# Designing a minibinder against a DUF4390 domain-containing protein

A largely nonpolar patch with a polar rim asks a binder to cover hydrocarbon closely while leaving nearby polar groups with partners or water. The site on this DUF4390 domain-containing protein from Pseudomonadota posed that problem, with prolines and aliphatic side chains lying beside a glutamate, an asparagine and a serine-bearing loop. All structures and outcomes here were computed, and none was checked by experiment.

Target sequence: MLNLQNKLGIIFLIALLANPGFTEFSINYAETSLIDGIYVLDAELNFHLTEVAIEALQNGVSLPLVFTTVIERNRWYLWNKTVVTIKQPYELKYYALSRQYGLKNLTTDTQENFAYLEAAIDYLNKVKDLPLLGQQKLTDSPDEYWVYLQIHLDIESLPVPLRPIAHLSSQWRLSSSWYSCPLQP

Starting binder sequence: DDEDEAALVEATRLFIRLRATGDVDESRSLADQLAVLRDSVSDDIRDIVSQVYETAREIVEEKEQQ

Predicted starting complex, target first:
């Protein structure tokens, strides 16, 4: 009895002391639809950079940003099975000579340039018709499948001396909670 | 800790400016400021700031050879 009340009090205190899921990154919404036999994702991301991250960017430090999408199948007898993992790494860089922000999609090796930072971030935040999974690849009803999204700054891609700082500083631990939605037509 | 967080931010700012500058004298001055910061920080983060300083010295030495 006494140990149970102390354990509940400790758990509650730890939850209050833990940074309660407030991160600089978030996901505003996500939904799927079925277009021509392919499930696609629409989402609104929120890559909200800190002042220190912006300062580093403007001084020539590339910012490695990652959008992760995971589809899992729920199984009543086991843990969920991962069906698809899609990681979309981006590199955000400031070009001082041209005074432009370059956003490079490292999957396609294509780059978009923007006159100001907010335009680059708005472009990155907008996800439209992202292909996830062909309908024919489902082995169970769609009701058994869930989509999980997360965005983060990839600390391990920063310049080496900044990595230990990035693990300790709230200015660099930029990530979102996992966002979930069902796979729906 | 607020003081440790401020010191990590300062170390970051000194390092990114040192890395970005083309002026060797400025690079040396920024490295010297990192050394002062290293000596002033708490035990909890001194090793981290020391590693930043050591990398900053390597960069200065490379610039001096140019």

The 66-residue helical binder met the target through helices 1 and 3. Helix 1 ran from the target's S169 and S170, across its I165 and L162, to its E55 and N59. Helix 3 lay against the target's P161, P164 and L168. Every substitution below was in the binder, and each mutant was built on and compared with the working design, the best one up to that point.

## I16V/L30F

With I16V/L30F, the ranking stayed about the same. In helix 1, I16 had packed against the target's E55 and A56, whereas the smaller valine met A56, N59 and V61. Neither residue at position 30, in helix 2, engaged the target steadily. The starting binder remained the working design.

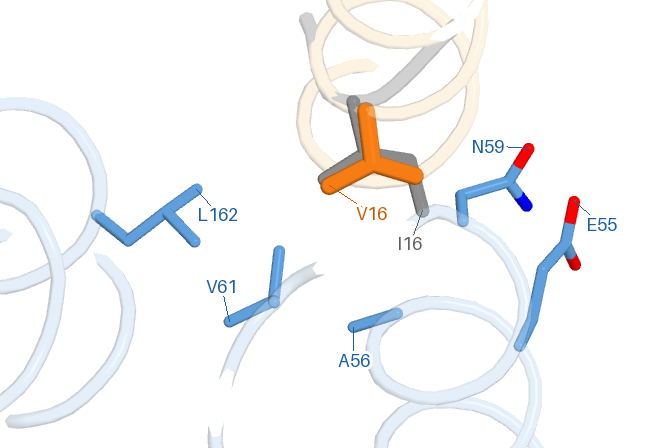
I16V is shown near target E55, A56, N59 and V61, with the old side chain gray, the new one orange and target residues blue. Here and below, any dashes link polar atoms that lie close in one sampled model; some don't hold up in repeat predictions, and the text doesn't count them.

## F15Y/I16V

F15Y/I16V ranked better and became the working design. Tyrosine kept the phenylalanine's contacts with target P161 and L162, valine shifted as before, and the binder's T12 gained contact with L162. The earlier neutral result with I16V pointed toward tyrosine as the useful change, although L30F clouded that comparison.

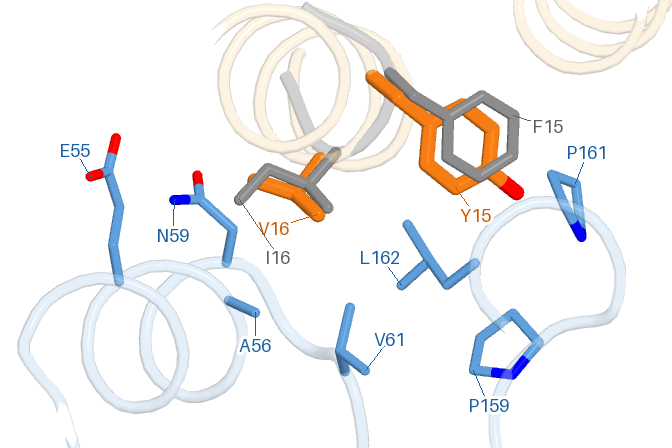
F15Y and I16V are shown with target A56, N59, V61, P161 and L162.

## A11E/Y15F

The modelled interface deteriorated with A11E/Y15F. Binder A11 had only grazed target I165, and glutamate pressed against it, bringing a charge near a nonpolar surface. Phenylalanine still covered target P161 and L162, but binder T12 lost L162 and binder V52 traded P161 for I165. Either substitution could have been responsible.

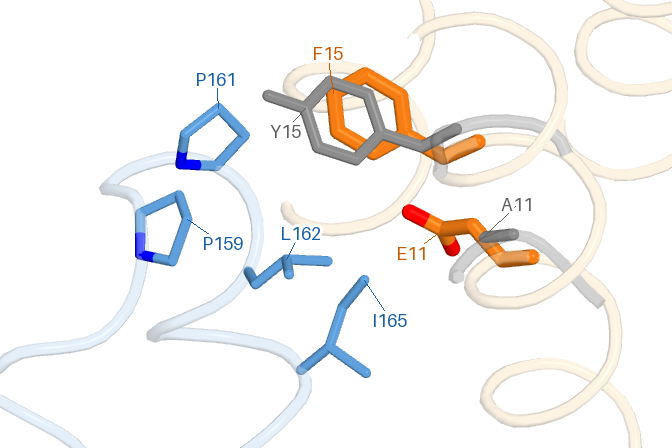
A11E and Y15F appear beside target P161, L162 and I165.

## R19V/A20S

R19V/A20S ranked far worse. The binder's R19 had brushed target V61 and P159, while valine made no lasting contact. Serine kept the alanine's packing on target N59 and added a hydrogen bond to it. That bond did not rescue the mutant, perhaps because the arginine's reach mattered more.

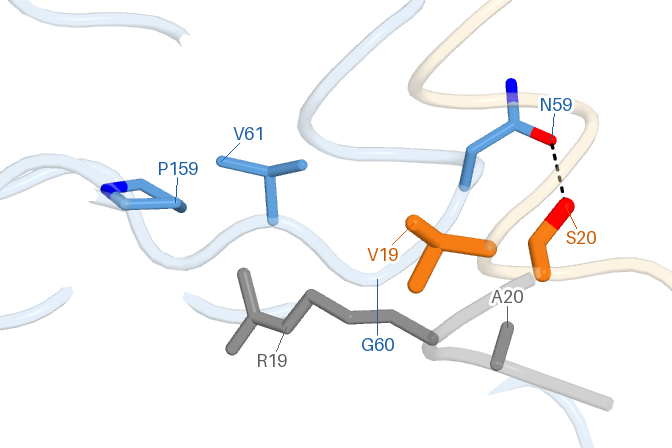
R19V and A20S are drawn with target N59, G60, V61 and P159.

## E5Q/V16H

E5Q/V16H made the modelled interaction much weaker, and the binder could not be placed reliably. Binder E5 had hydrogen-bonded to target S169 and S170, and V16 had fitted against target A56, N59 and V61. Removing the charge may have weakened those bonds, or the histidine ring may have crowded the valine's space.

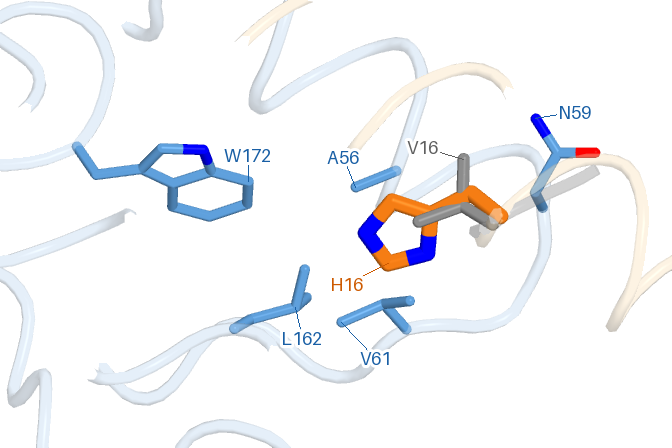
V16H, laid onto the earlier design's pose, is shown near target A56, N59 and V61.

## Q51G/T55D/E61A

The modelled interface improved with Q51G/T55D/E61A, and all three substitutions were carried forward. In helix 3, Q51 had skimmed target P164, and glycine skimmed P161 instead. Aspartate packed on P161 as threonine had, while binder position 61 stayed out of steady contact. Elsewhere, binder R19 gained target P159 and binder I48 gained I165, though T12 lost L162. Helix 3 may have settled more favorably, but no single substitution could be credited.

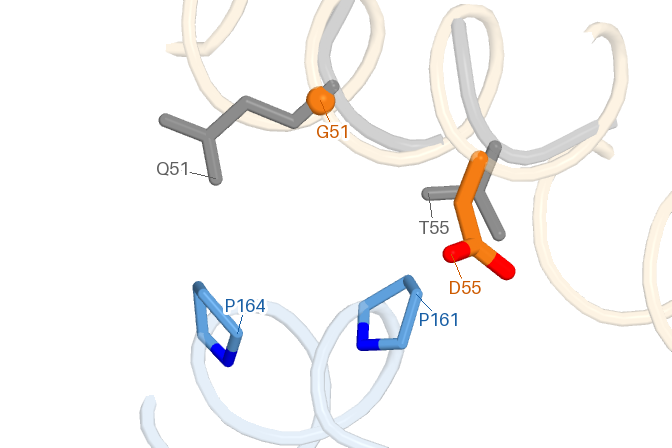
Q51G and T55D are shown against target P161 and P164.

## L8V

On its own, L8V ranked far worse. Leucine in helix 1 had spanned target I165 and L168, but valine reached only I165. The binder's V52 also moved from target P161 to I165. The shorter side chain probably left a gap in the hydrophobic contact.

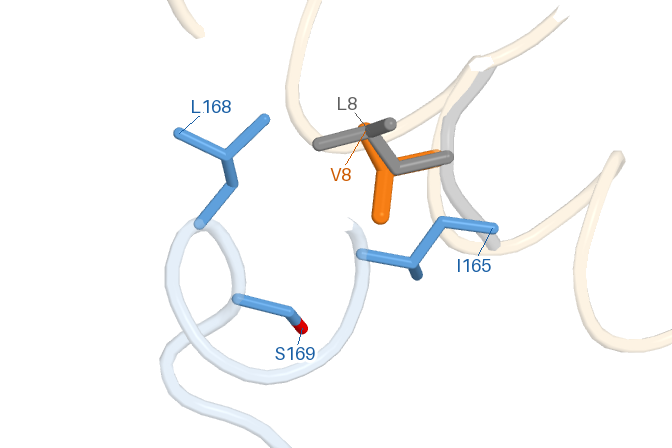
L8V appears with target I165, L168 and S169.

## T12W/A20Y/V52L

T12W/A20Y/V52L ranked much worse, with no dependable model of the complex. In the working design, binder T12 lay against target V52 and W172, binder A20 against N59, and binder V52 against P161. All three substitutions added bulk at existing contacts, so crowding was a plausible cause.

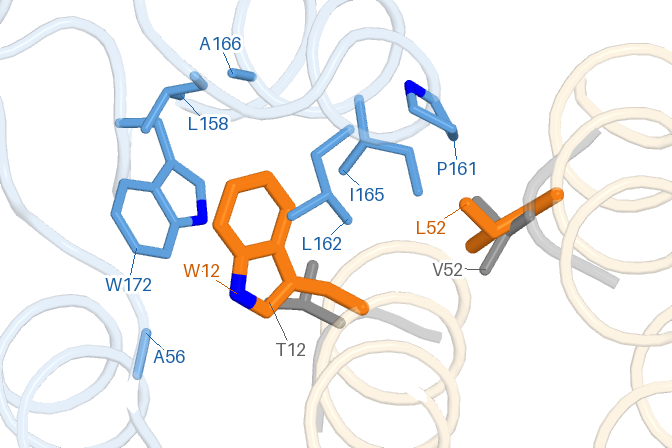
T12W and V52L are drawn among target P161, L162, I165 and W172.

## T12I/Y15Q/D55M

The modelled interface deteriorated sharply with T12I/Y15Q/D55M, and the binder's placement became uncertain. Isoleucine removed the threonine hydroxyl near target V52 and W172, glutamine replaced the ring covering target P161 and L162, and methionine lengthened another side chain facing P161. Their effects could not be separated.

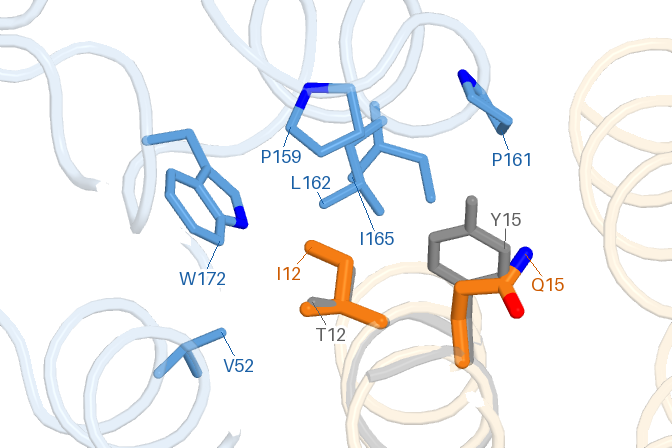
T12I and Y15Q, overlaid on the earlier design's pose, are shown with target V52, P161, L162 and W172.

## E5D/T12L/Y15A

E5D/T12L/Y15A also ranked far worse and gave no trustworthy binding geometry. It shortened the acid that had reached target S169 and S170, enlarged the residue beside target W172, and removed the ring from target P161 and L162. Alanine could presumably cover little of that surface, although it was not tested alone.

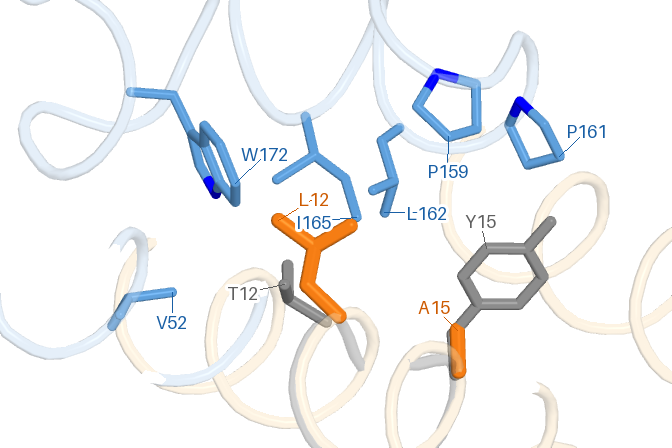
T12L and Y15A, placed on the earlier design's pose, appear with target V52, P161, L162 and W172.

## E5D

E5D alone made the modelled interaction weaker. Aspartate kept the packing and hydrogen bond with target S169 but lost the bond to S170, and binder I48 lost target I165. Because the charge was unchanged, glutamate's extra methylene seemed necessary to reach both serines.

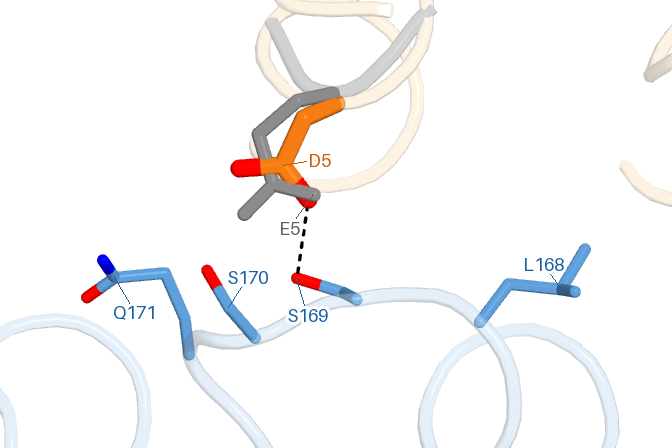
E5D is shown beside target S169 and S170.

## V9A/T12L/V16T

V9A/T12L/V16T ranked much worse, leaving the binder's position unresolved. Binder V9 had packed on target V52, next to T12, and binder V16 on target A56, N59 and V61. The substitutions trimmed the first side chain, enlarged the second and made the third polar. Every mutant with a larger residue at position 12 had lost its reliable placement, though always with other substitutions present.

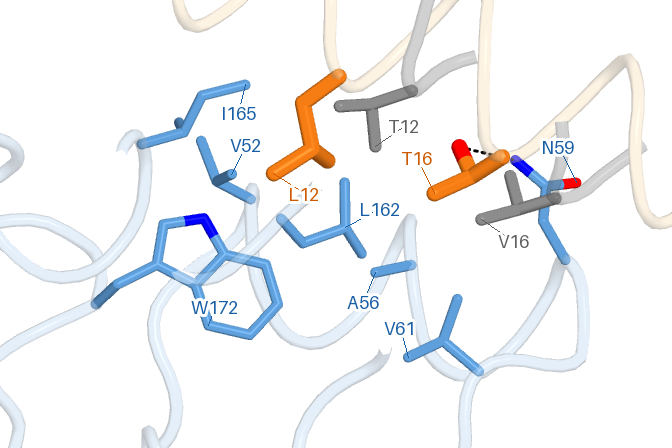
T12L and V16T are drawn with target V52, A56, N59, V61 and W172.

## E5R/V52I

With E5R/V52I, the modelled interaction became far weaker. Arginine gave up the glutamate's hydrogen bonds to target S169 and S170 and found no stable partner. Isoleucine at binder position 52 kept target P161 and added I165. The lost serine bonds were the likelier cause, given the result for E5D.

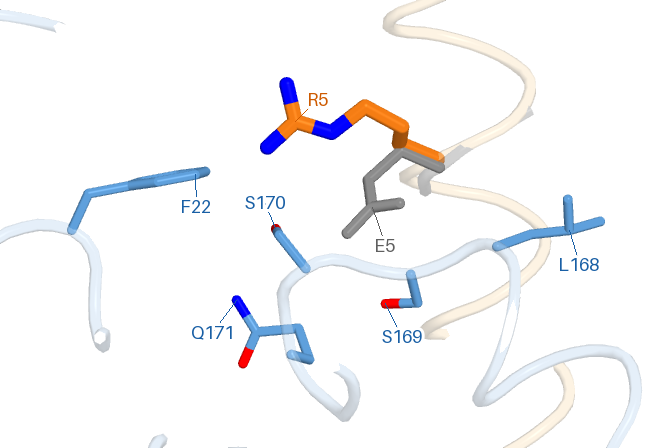
E5R is shown near target L168, S169 and S170.

## R17A/I48L/D55R

R17A/I48L/D55R ranked far worse. Binder position 17 only glanced off target N59 before and after. Leucine at position 48 kept target P164 and I165 but lost L168, suggesting that isoleucine's branching fitted better. Arginine at position 55 still met target P161, while binder V52 lost it. The helix 3 substitutions were the more obvious suspects, but neither was isolated.

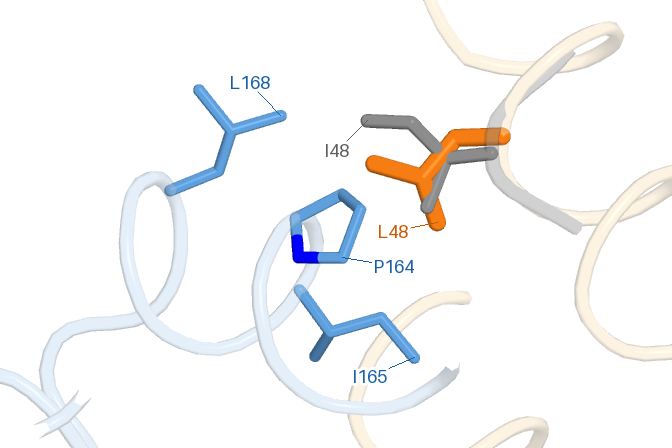
I48L appears against target P164, I165 and L168.

## Y15W

Y15W improved the modelled interface and gave the new working design. Tryptophan retained target P161 and L162 and extended to P159. The binder's R19 left P159 and, in this design, hydrogen-bonded to the backbone of target G60. Proline rings pack well against aromatic faces, so the broader indole probably covered this patch more completely than the smaller rings had.

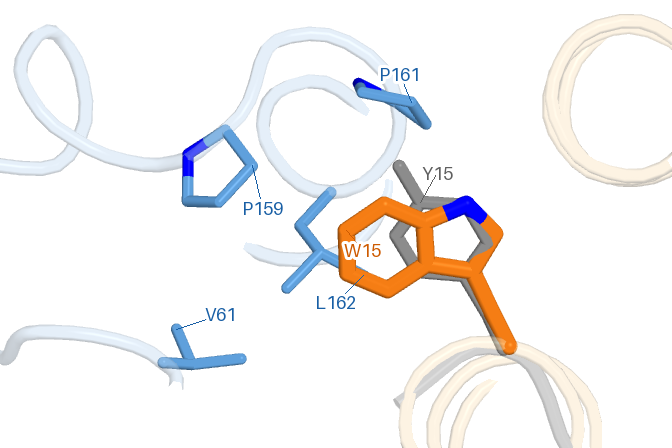
Y15W is shown with target P159, P161 and L162.

## L8V/R13A/R19K

L8V/R13A/R19K ranked far worse, and no convincing complex emerged. Alanine removed binder R13's salt bridge with target E55, and lysine replaced the arginine bonded to target G60. L8V had already been very costly alone, so the result said little about either arginine.

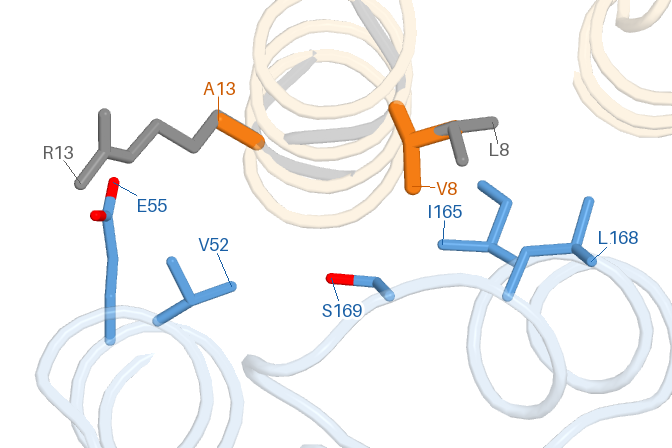
L8V and R13A, superimposed on the earlier design's pose, are drawn with target E55, I165 and L168.

## L8E

The modelled interface deteriorated greatly with L8E. Glutamate touched target I165 but lost the leucine's contact with L168, and binder E5 lost its packing and hydrogen bond with target S169. A carboxylate was probably a poor match for this nonpolar surface. Like valine, it failed to span both of leucine's partners.

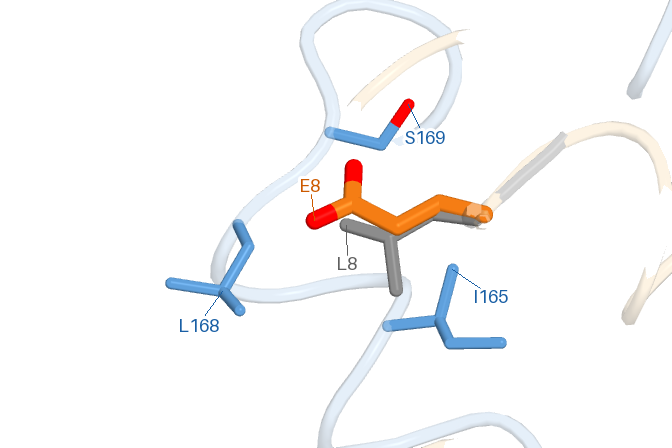
L8E appears beside target I165, L168 and S169.

## D55E

D55E ranked worse and was not kept. Both acids packed on target P161, so the contacts did not explain the difference.

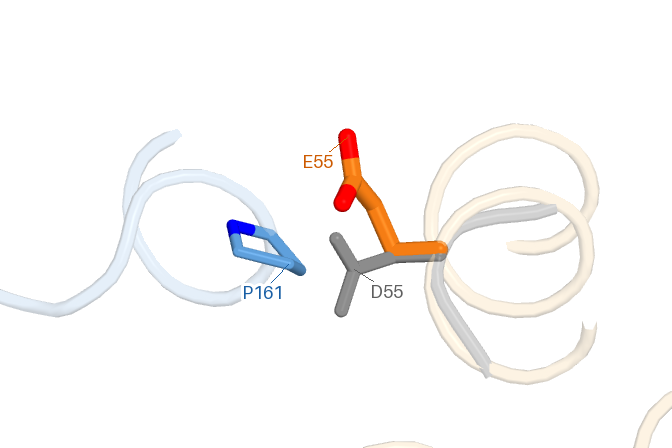
D55E is shown next to target P161.

## The final design

The best design overall was the Y15W mutant, which differed from the start by F15W/I16V/Q51G/T55D/E61A. It ranked far better than the starting binder, and its interface was predicted with confidence.

Final binder sequence: DDEDEAALVEATRLWVRLRATGDVDESRSLADQLAVLRDSVSDDIRDIVSGVYEDAREIVAEKEQQ

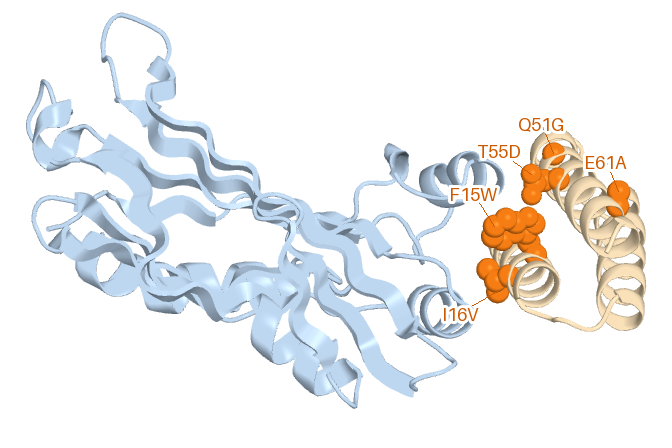
The whole final complex is shown with the target pale blue, the binder pale orange and the side chains that differ from the start as orange spheres.

## What this target wanted from a binder

The predictions favored a broad aromatic side chain at binder position 15, with tryptophan covering target P159, P161 and L162. They also favored leucine at position 8 to span target I165 and L168, and glutamate at position 5 to reach target S169 and S170. At position 55, aspartate was preferred to the longer glutamate. These preferences had the firmest support, since each was tested by a single substitution.

With less certainty, they favored compact side chains at binder V9, T12, V16 and A20, along the surface formed by target V52, W172, A56 and N59. Binder I48 covered target P164, I165 and L168, while R13 and R19 supplied polar contacts to target E55 and G60.

The predictions argued against shortening or charging position 8 and against shortening the acid at position 5 or reversing its charge. Combinations that enlarged position 12 or removed the ring at position 15 also fared badly in the models.